Mutations in a minibinder designed against heme oxygenase

The target is a heme oxygenase from Bacteroidota, or possibly one domain of it.

Target sequence: MKTERLKEATKDLHQQVEEENLARFIMDHSMDVETYKLLLLQNFLAYQKTENAIAPFIKGYQGQKHKQLQKDLEQLKISKFAPEFEFSCNSRAEAFGAAYVVEGSALGGMVLARNIKKCAGLSSIEKHHFFNGDKDSLKAWNDFKNELSQQDFSEKEQEEALEKAKDTFRFFREVFRMERTVLHS

Starting binder sequence: SREEIDRLIRRLAAQGNDIYGPDGRIDPIAAARAIYHFMRDAQDNSLEELEEINAAAEELIRELEEAQ

Here is the predicted structure of the unmutated complex.
């Protein structure tokens, strides 16, 4: 299965997620620490649920993004979590659809890592574990593309992957709509 | 290299991104936003091409920072 099919099927939902993405304040260097805490929590919840749902179905898949985010949350002393979100994969094809979304953030993530260092409101933060600019994310994305291309998915399995990729973007959008006041509840 | 940077600028412009300020110089914030959207759309390229695009983006941003 080719990533181009997944990209075309999900491009409107991807745009809808970006409209809710607080990372836009990293791009204009206006991010403050309170907004950054919310961004980190949103990403932690989204990646934790998705990476954990993927891992049982893809050999060698070890979700690292939520672990990096956990370190960032611990550094900022965030231990109170928002309401539970639910996400699941029920097949190997669905896990590949979800992994497309999770691993496909690699190039955007490298741009964000360069720009976060320029946010004056974050200058007191010594280290950014999630927004770190590690080129391993490019390799992980390329490895995923190659593995997906080697899957002999039936048309039904390809449709399962497409629908789960859409569900994954809808899930990210749902999590990203979580409001700032949740951090105090 | 300069050729890689110029190619990136042309590709950003071809996608309809407005990266120039009123003085005709590249606006750093507009360029960063355009690069972000471009990089997300470039995912289907080979690893070699992705590495080249990422390197050109780093060089362009470094140039814009030095010009400030």
């Amino acid at each position: 299965m080719k990533t181009e099919r997944l990209k075309e099927a999900t491009k409107d939902l991807h745009q809808q997620v970006e409209e809710e993405n607080l990372a836009r304040f990293i791009m204009d260097h206006s991010m403050d620490v309170e907004t950054y805490k919310l961004l980190l929590l949103q990403n932690f919840l989204a990646y934790q649920k998705t990476e954990n749902a993927i891992a049982p179905f893809i050999k060698g898949y070890q979700g690292q993004k939520h672990k990096q985010l956990q370190k960032d949350l611990e550094q900022l002393k965030i231990s109170k979590f928002a309401p539970e979100f639910e996400f699941s994969c029920n097949s190997r094809a669905e896990a590949f659809g979800a992994a497309y979304v999770v691993e496909g953030s690699a190039l955007g993530g490298m741009v964000l890592a360069r720009n976060i260092k320029k946010c004056a409101g974050l200058s007191s933060i010594e280290k950014h574990h999630f927004f770190n600019g590690d080129k391993d994310s490019l390799k992980a994305w390329n490895d995923f593309k190659n593995e997906l291309s080697q899957q002999d998915f039936s048309e039904k399995e390809q449709e399962e992957a497409l629908e789960k990729a859409k569900d994954t973007f809808r899930f990210f959008r749902e999590v990203f709509r979580m409001e700032r006041t949740v951090l105090h509840s | 290299s300069r050729e890689e940077i110029d190619r990136l600028i042309r590709r950003l412009a071809a996608q309809g991104n407005d990266i120039y300020g009123p003085d005709g110089r590249i606006d750093p914030i507009a360029a960063a936003r355009a690069i972000y959207h471009f990089m997300r759309d470039a995912q289907d390229n080979s690893l070699e091409e992705l590495e080249e695009i990422n390197a050109a983006a780093e060089e362009l941003i470094r140039e814009l920072e030095e010009a400030q």

Binding has not been measured, and all structures and outcomes described here are computational predictions.

The binder mutation Leu50Ala is computed to be strongly unfavorable relative to the starting design. Leu50, in helix 3, rests against Leu107 of the target, whereas the alanine mutant cannot be placed on the target with confidence. A methyl group probably leaves too little nonpolar surface to maintain this contact. The starting design remains the parent sequence, meaning the best design so far, from which each mutant is made and with which it is compared.

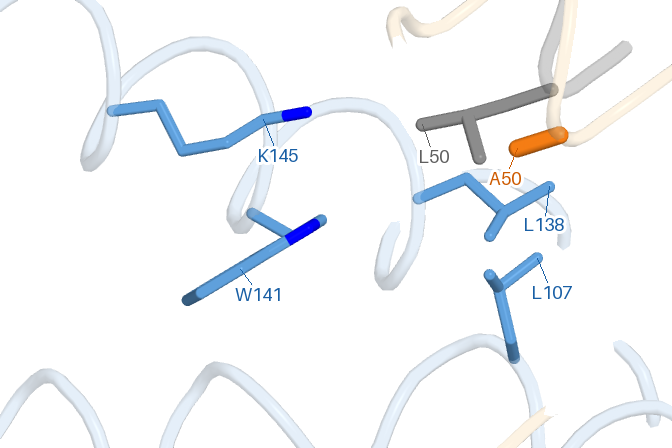
Leu50Ala, with the old side chain in gray, the new one in orange, and target residues Leu107, Leu138, Trp141 and Lys145 in blue. Each close-up shows one of several predicted models, with close polar atoms joined by dashes; the description keeps to bonds found in a majority of the models.

Ala32Arg + Asn45Arg is superior by the score. In helix 2, Ala32 only grazes target Met27, Val111 and Asn115, while the longer arginine hydrogen bonds to the backbone of target Met27 and lies against His29. Loop residue 45 bonds to target Lys145 through its own backbone both before and after the change. Binder Tyr36 loses contact with target Met27, and binder Asp44 its hydrogen bond to target Thr3. The new contacts arise at position 32, but neither mutation is tested alone, so the gain belongs to the pair. Both enter the parent sequence.

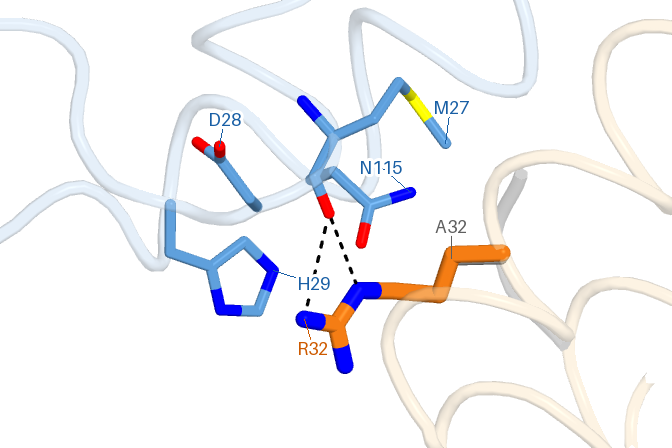
Ala32Arg beside target Met27, Asp28, His29 and Asn115.

Asp41Gly is computed to be neutral and is not retained. This helix 2 residue hydrogen bonds to target Lys7 through its backbone, which glycine can also do, and that may be why the side chain is dispensable. Elsewhere, contacts gained with target Met27 and His29 accompany contacts lost with target Asp28 and Lys145.

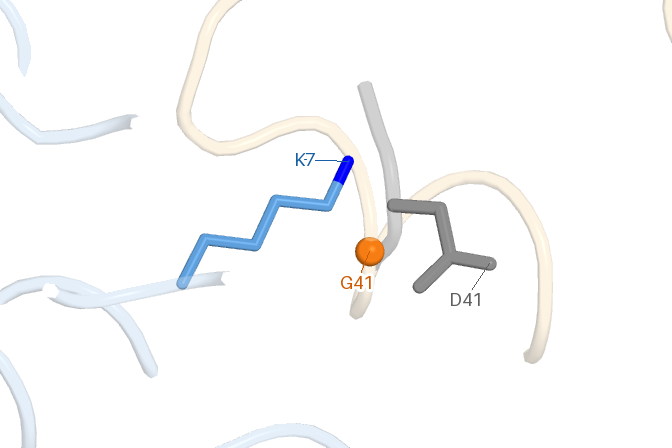
Asp41Gly with target Lys7.

With Ile29Leu, the score is essentially unchanged, and the parent sequence keeps isoleucine. Either isomer sits against target Asp28 from helix 2, suggesting that the branching of the side chain matters little here. The contact of binder Tyr36 with target Met27 returns, as does the hydrogen bond from binder Asp44 to target Thr3, without evident benefit.

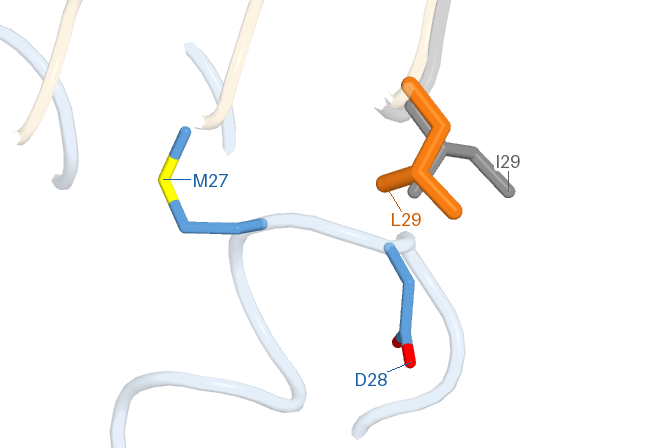
Ile29Leu near target Met27 and Asp28.

The mutant Arg33Leu + Leu50Phe is far inferior by the score and is discarded. In helix 2, the salt bridge from Arg33 to target Asp28 gives way to leucine packing against target Arg24 and Met27. Phe50 still meets target Leu107 and also reaches Met110 and Val111. The binder shifts on the target, so that its Met39 leaves target Leu107 and its Asp44 loses both the contact with target Glu4 and the salt bridge to Lys7. The bulky ring may displace the binder, the lost charge pair may release it, or both may contribute.

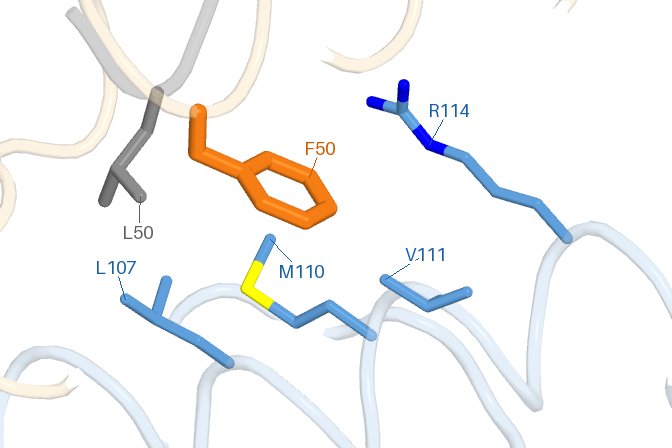
Leu50Phe with target Leu107, Met110, Val111 and Arg114, the old binder being superimposed on the new pose.

Gln43Pro, in the loop between helices 2 and 3, is computed to be unfavorable, and glutamine stays. Gln43 hydrogen bonds to the backbone of target Gly104 and nestles against Gly104, Leu107 and Trp141. Proline preserves the binder's backbone hydrogen bonds to target Trp141 and Lys145 and touches Lys7 and Trp141, but it has no side-chain amide to offer Gly104. Binder Ile29 also parts from target Asp28, and binder Asn54 from target Leu138. Any of these losses could contribute, so the penalty may depend on the surrounding interface.

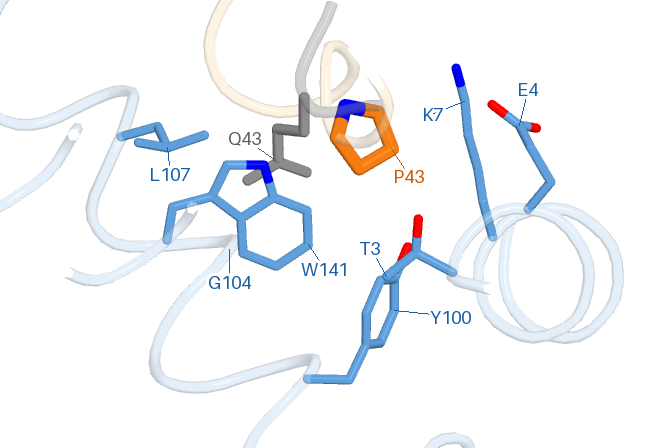
Gln43Pro among target residues including Lys7, Tyr100, Gly104, Leu107 and Trp141.

At the neighboring loop position, Asp44Asn is inferior by the score and is not carried forward. Asp44 forms a salt bridge with target Lys7 while lying against the similarly charged Glu4. The neutral asparagine instead hydrogen bonds to the backbone of target Thr3 and contacts Thr3 and Lys7. In this parent sequence, attraction to the lysine appears to be worth more than a new hydrogen bond and relief from the nearby negative charge.

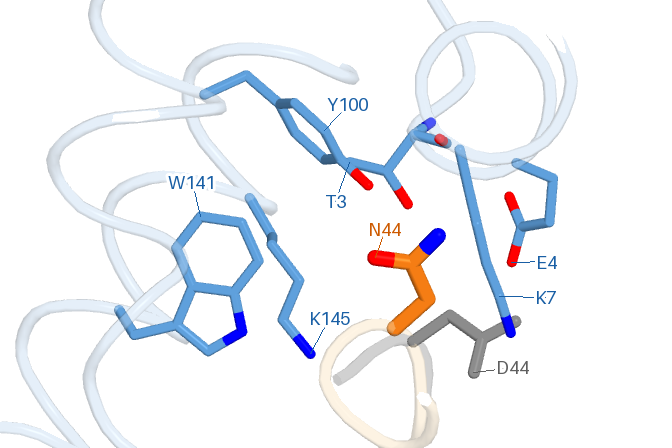
Asp44Asn with nearby target residues, including Thr3, Glu4 and Lys7.

Ile61Glu is computed to be favorable and joins the parent sequence. The helix 3 isoleucine merely leans on target Arg114, whereas glutamate forms a salt bridge with it and a hydrogen bond with target Asn115. A carboxylate plausibly suits this charged, polar patch better than a hydrocarbon does. In helix 2, Arg32 gains a hydrogen bond to target His29 and Tyr36 regains target Met27, but both changes also occur in Asp41Gly and Asp44Asn, so they are unlikely to explain the gain alone.

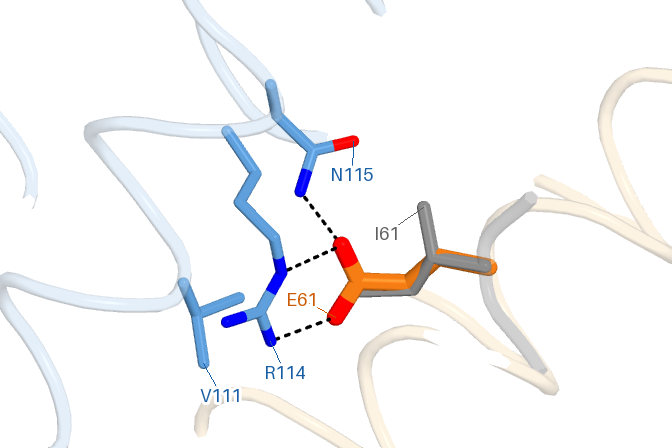
Ile61Glu facing target Val111, Arg114 and Asn115.

Gln43Pro + Ala55Arg is about equal to the new parent sequence by the score, and neither mutation is kept. Here Gln43 lies against target Gly104 and Trp141, with its backbone bonded to Trp141 and Lys145, while proline makes only glancing contact with target Lys7, Trp141 and Lys145. Position 55, in helix 3, has no persistent contact with the target as either alanine or arginine. This mutant alone cannot show whether the arginine offsets a cost of the proline.

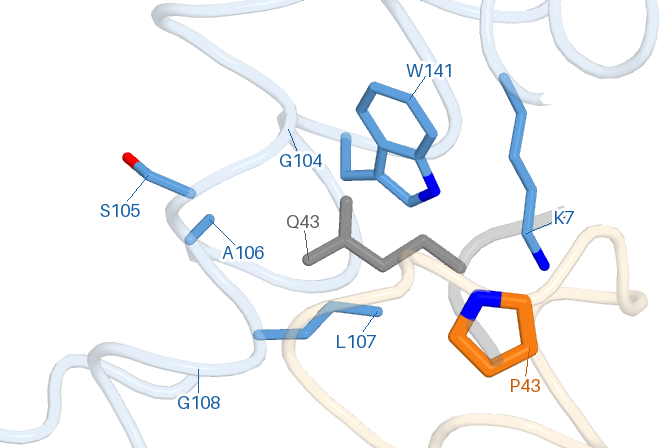
Gln43Pro with target Lys7, Trp141 and the stretch from Gly104 to Gly108.

Gln43Pro on its own, now in the parent sequence containing Glu61, is computed to be neutral and is not adopted. Proline exchanges the contact with target Gly104 for one with Lys7, still rests on Trp141, and keeps the backbone hydrogen bonds to Trp141 and Lys145. Binder Asp44 loses its salt bridge to target Lys7, so that pairing is not always decisive. Arg55 is evidently not needed for proline to be tolerated. The contacts do not explain why the same mutation is unfavorable in the earlier parent sequence.

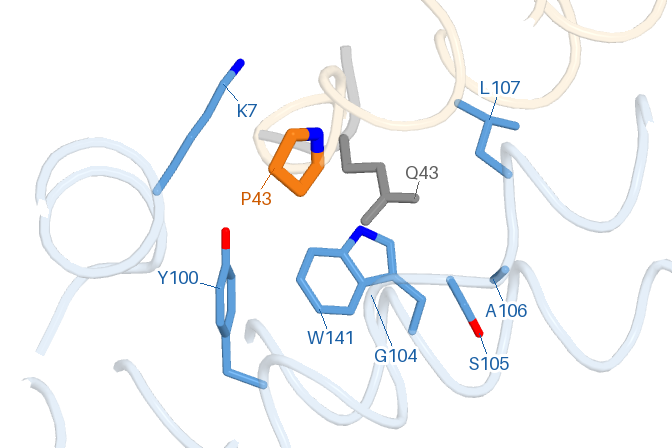
Gln43Pro alongside target Lys7, Tyr100, Gly104, Leu107 and Trp141.

For Tyr36Thr + Leu50Asp, the computed effect is strongly unfavorable, and the parent sequence stands. Tyr36 extends from helix 2 to hydrogen bond with target Glu18 and spreads across Glu18, Met27, Gly108, Val111 and Leu112. The much smaller threonine only brushes Met27 and Val111. Asp50 remains against target Leu107, but places a charge on a nonpolar side chain, where shedding water is likely to be costly. Binder Arg32 also loses its hydrogen bond to target His29, and binder Arg40 its contact with target His14. Either mutation could account for much of the decline.

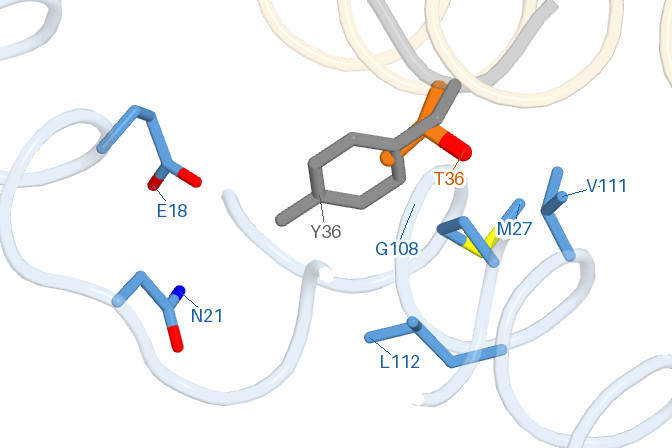
Tyr36Thr surrounded by target Glu18, Asn21, Met27, Gly108, Val111 and Leu112.

Ala57Asp, in helix 3, is inferior by the score and is dropped. Alanine scarcely reaches target Arg114, while aspartate forms a salt bridge with it, and binder Gln43 gains a hydrogen bond to target Trp141. However, binder Arg32 loses its hydrogen bonds to target Met27 and His29, and binder Ile29 separates from target Asp28. With binder Glu61 already paired to Arg114, another acid may add too little to offset the losses along helix 2.

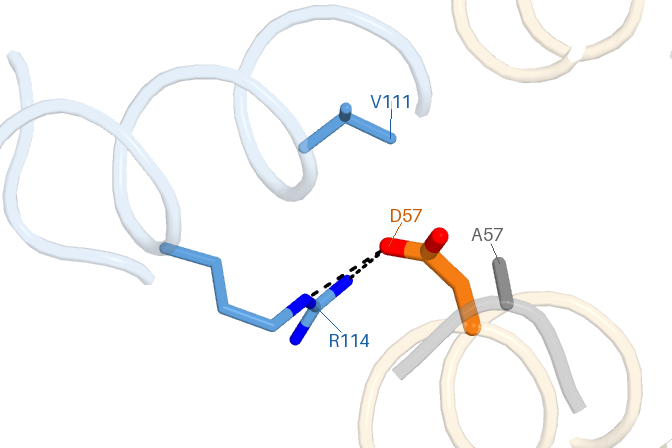
Ala57Asp next to target Val111 and Arg114.

Arg11Leu, in helix 1, is superior by the score and becomes part of the parent sequence. Neither side chain makes a lasting contact with the target. Elsewhere, binder Leu50 now also touches target Leu138, and the charge of binder Asp44 is no longer close to that of target Glu4. An indirect effect on the packing of the binder's helices is possible, but the contacts do not establish a cause.

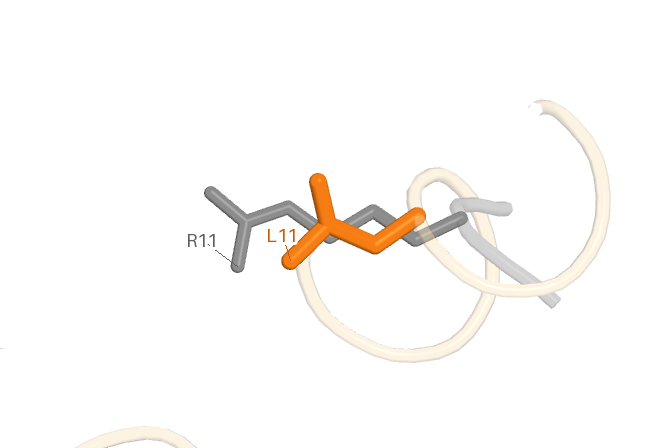
Arg11Leu, with no target residue near enough to be drawn.

Glu58Met leaves the score about where it is, so glutamate is retained. Both side chains lie along target Arg114 from helix 3. Glu58 has a salt bridge to that arginine in the starting design but not in this parent sequence, which may be why its charge can be spared. Binder Asp41 gains a salt bridge to target Lys7, binder Gln43 trades contact with target Leu107 for a hydrogen bond to Tyr100, and the charge of binder Asp44 again approaches target Glu4.

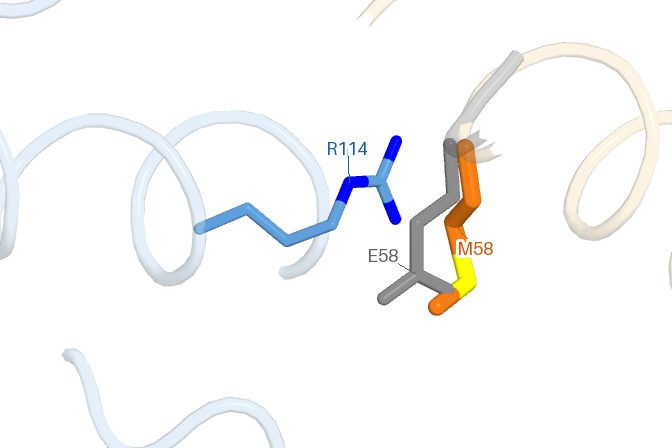
Glu58Met with target Arg114.

Tyr36Thr + Asp41Glu is computed to be unfavorable and is set aside. Threonine again gives up the hydrogen bond to target Glu18 and the broad packing of the ring, while Glu41 keeps the backbone bond to target Lys7. Binder Arg32 loses target His29 and binder Ile35 loses target Val111, although binder Met39 gains target Leu107 and binder Gln43 gains target Lys7 and Tyr100. Loss of the tyrosine is the likelier cause, though it is never tested alone. The decline is smaller than with Tyr36Thr + Leu50Asp, hinting that Asp50 carries its own cost, but the parent sequences differ.

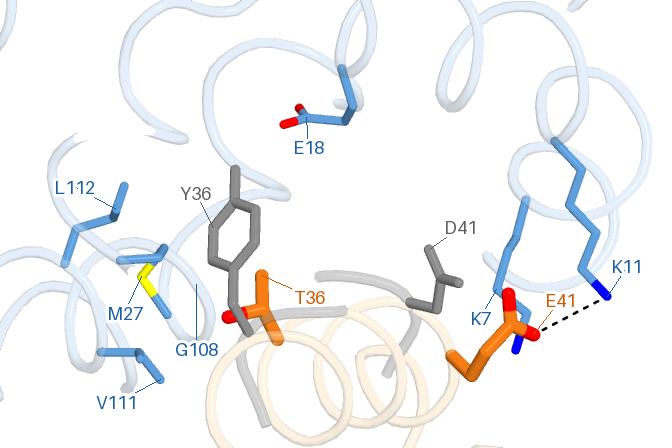
Tyr36Thr + Asp41Glu with target residues including Lys7, Glu18, Met27, Val111 and Leu112.

Arg32Val + Glu61Asp is equivalent by the score, and the parent sequence is unchanged. Valine replaces the hydrogen bonds to target Met27 and His29 with packing against Met27 and Asn115. The shorter acid at position 61 keeps the salt bridge to target Arg114 but loses the packing against it and the hydrogen bond to Asn115. Other binder residues gain contacts with target Met27, His29 and Leu107 and lose contacts with Val111, Lys118 and Leu138. The preserved charge pair and new packing may together balance the losses.

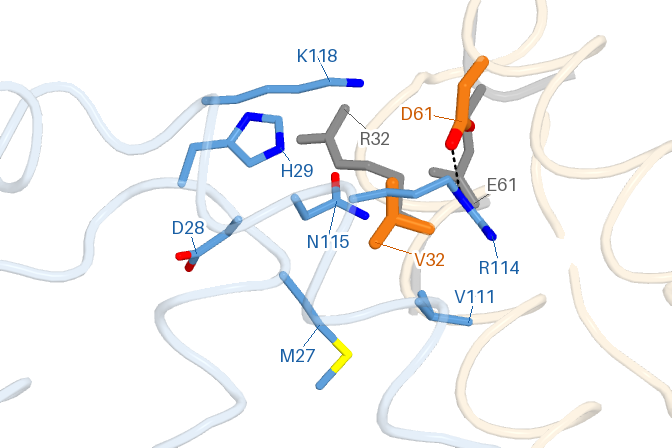
Arg32Val + Glu61Asp with target residues including Met27, His29, Arg114 and Asn115.

The best design overall carries Arg11Leu + Ala32Arg + Asn45Arg + Ile61Glu. It is far superior to the starting design by the score, and its interface is predicted with confidence.

Final binder sequence: SREEIDRLIRLLAAQGNDIYGPDGRIDPIAARRAIYHFMRDAQDRSLEELEEINAAAEELERELEEAQ

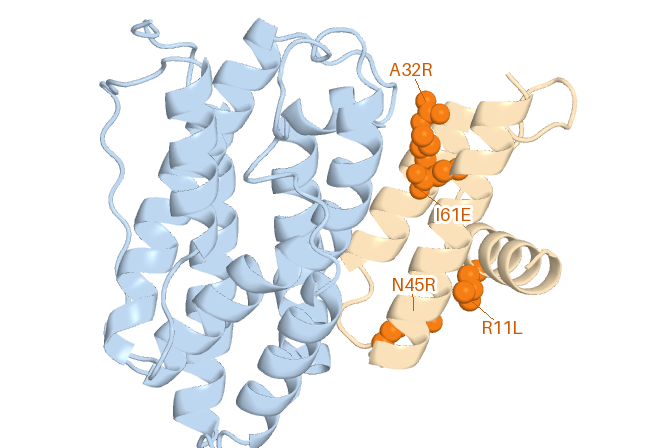
The whole final complex, with the target in pale blue, the binder in pale orange, and side chains that differ from the starting design as orange spheres.

The predictions favor a binder that covers the nonpolar surface around target Leu107, Val111, Leu112 and Leu138 with well-fitted side chains. Binder Tyr36 supplies a broad ring and a hydrogen bond to target Glu18, and binder Leu50 a medium-sized aliphatic group, with Ile35, Met39 and Leu47 alongside. Every mutant that shrinks Tyr36, or makes position 50 smaller, aromatic or charged, is computed to be unfavorable, although only Leu50Ala is tested alone.

Around this core, the predictions favor complementary polar groups: an acid at binder position 61 for target Arg114, Asp44 over its neutral amide near target Lys7, and possibly Arg33 for target Asp28. Binder Arg40 and Glu65 pair with target Glu18 and Lys118, respectively, but are not varied. Arginines at binder positions 32 and 45 are favored together, though Val32 is tolerated alongside Asp61, and leucine is preferred to arginine at position 11, away from the interface. Binder positions 29, 41 and 58 tolerate leucine, glycine and methionine, respectively. The predictions argue against a further acid at binder position 57, and against proline at position 43, which is neutral at best.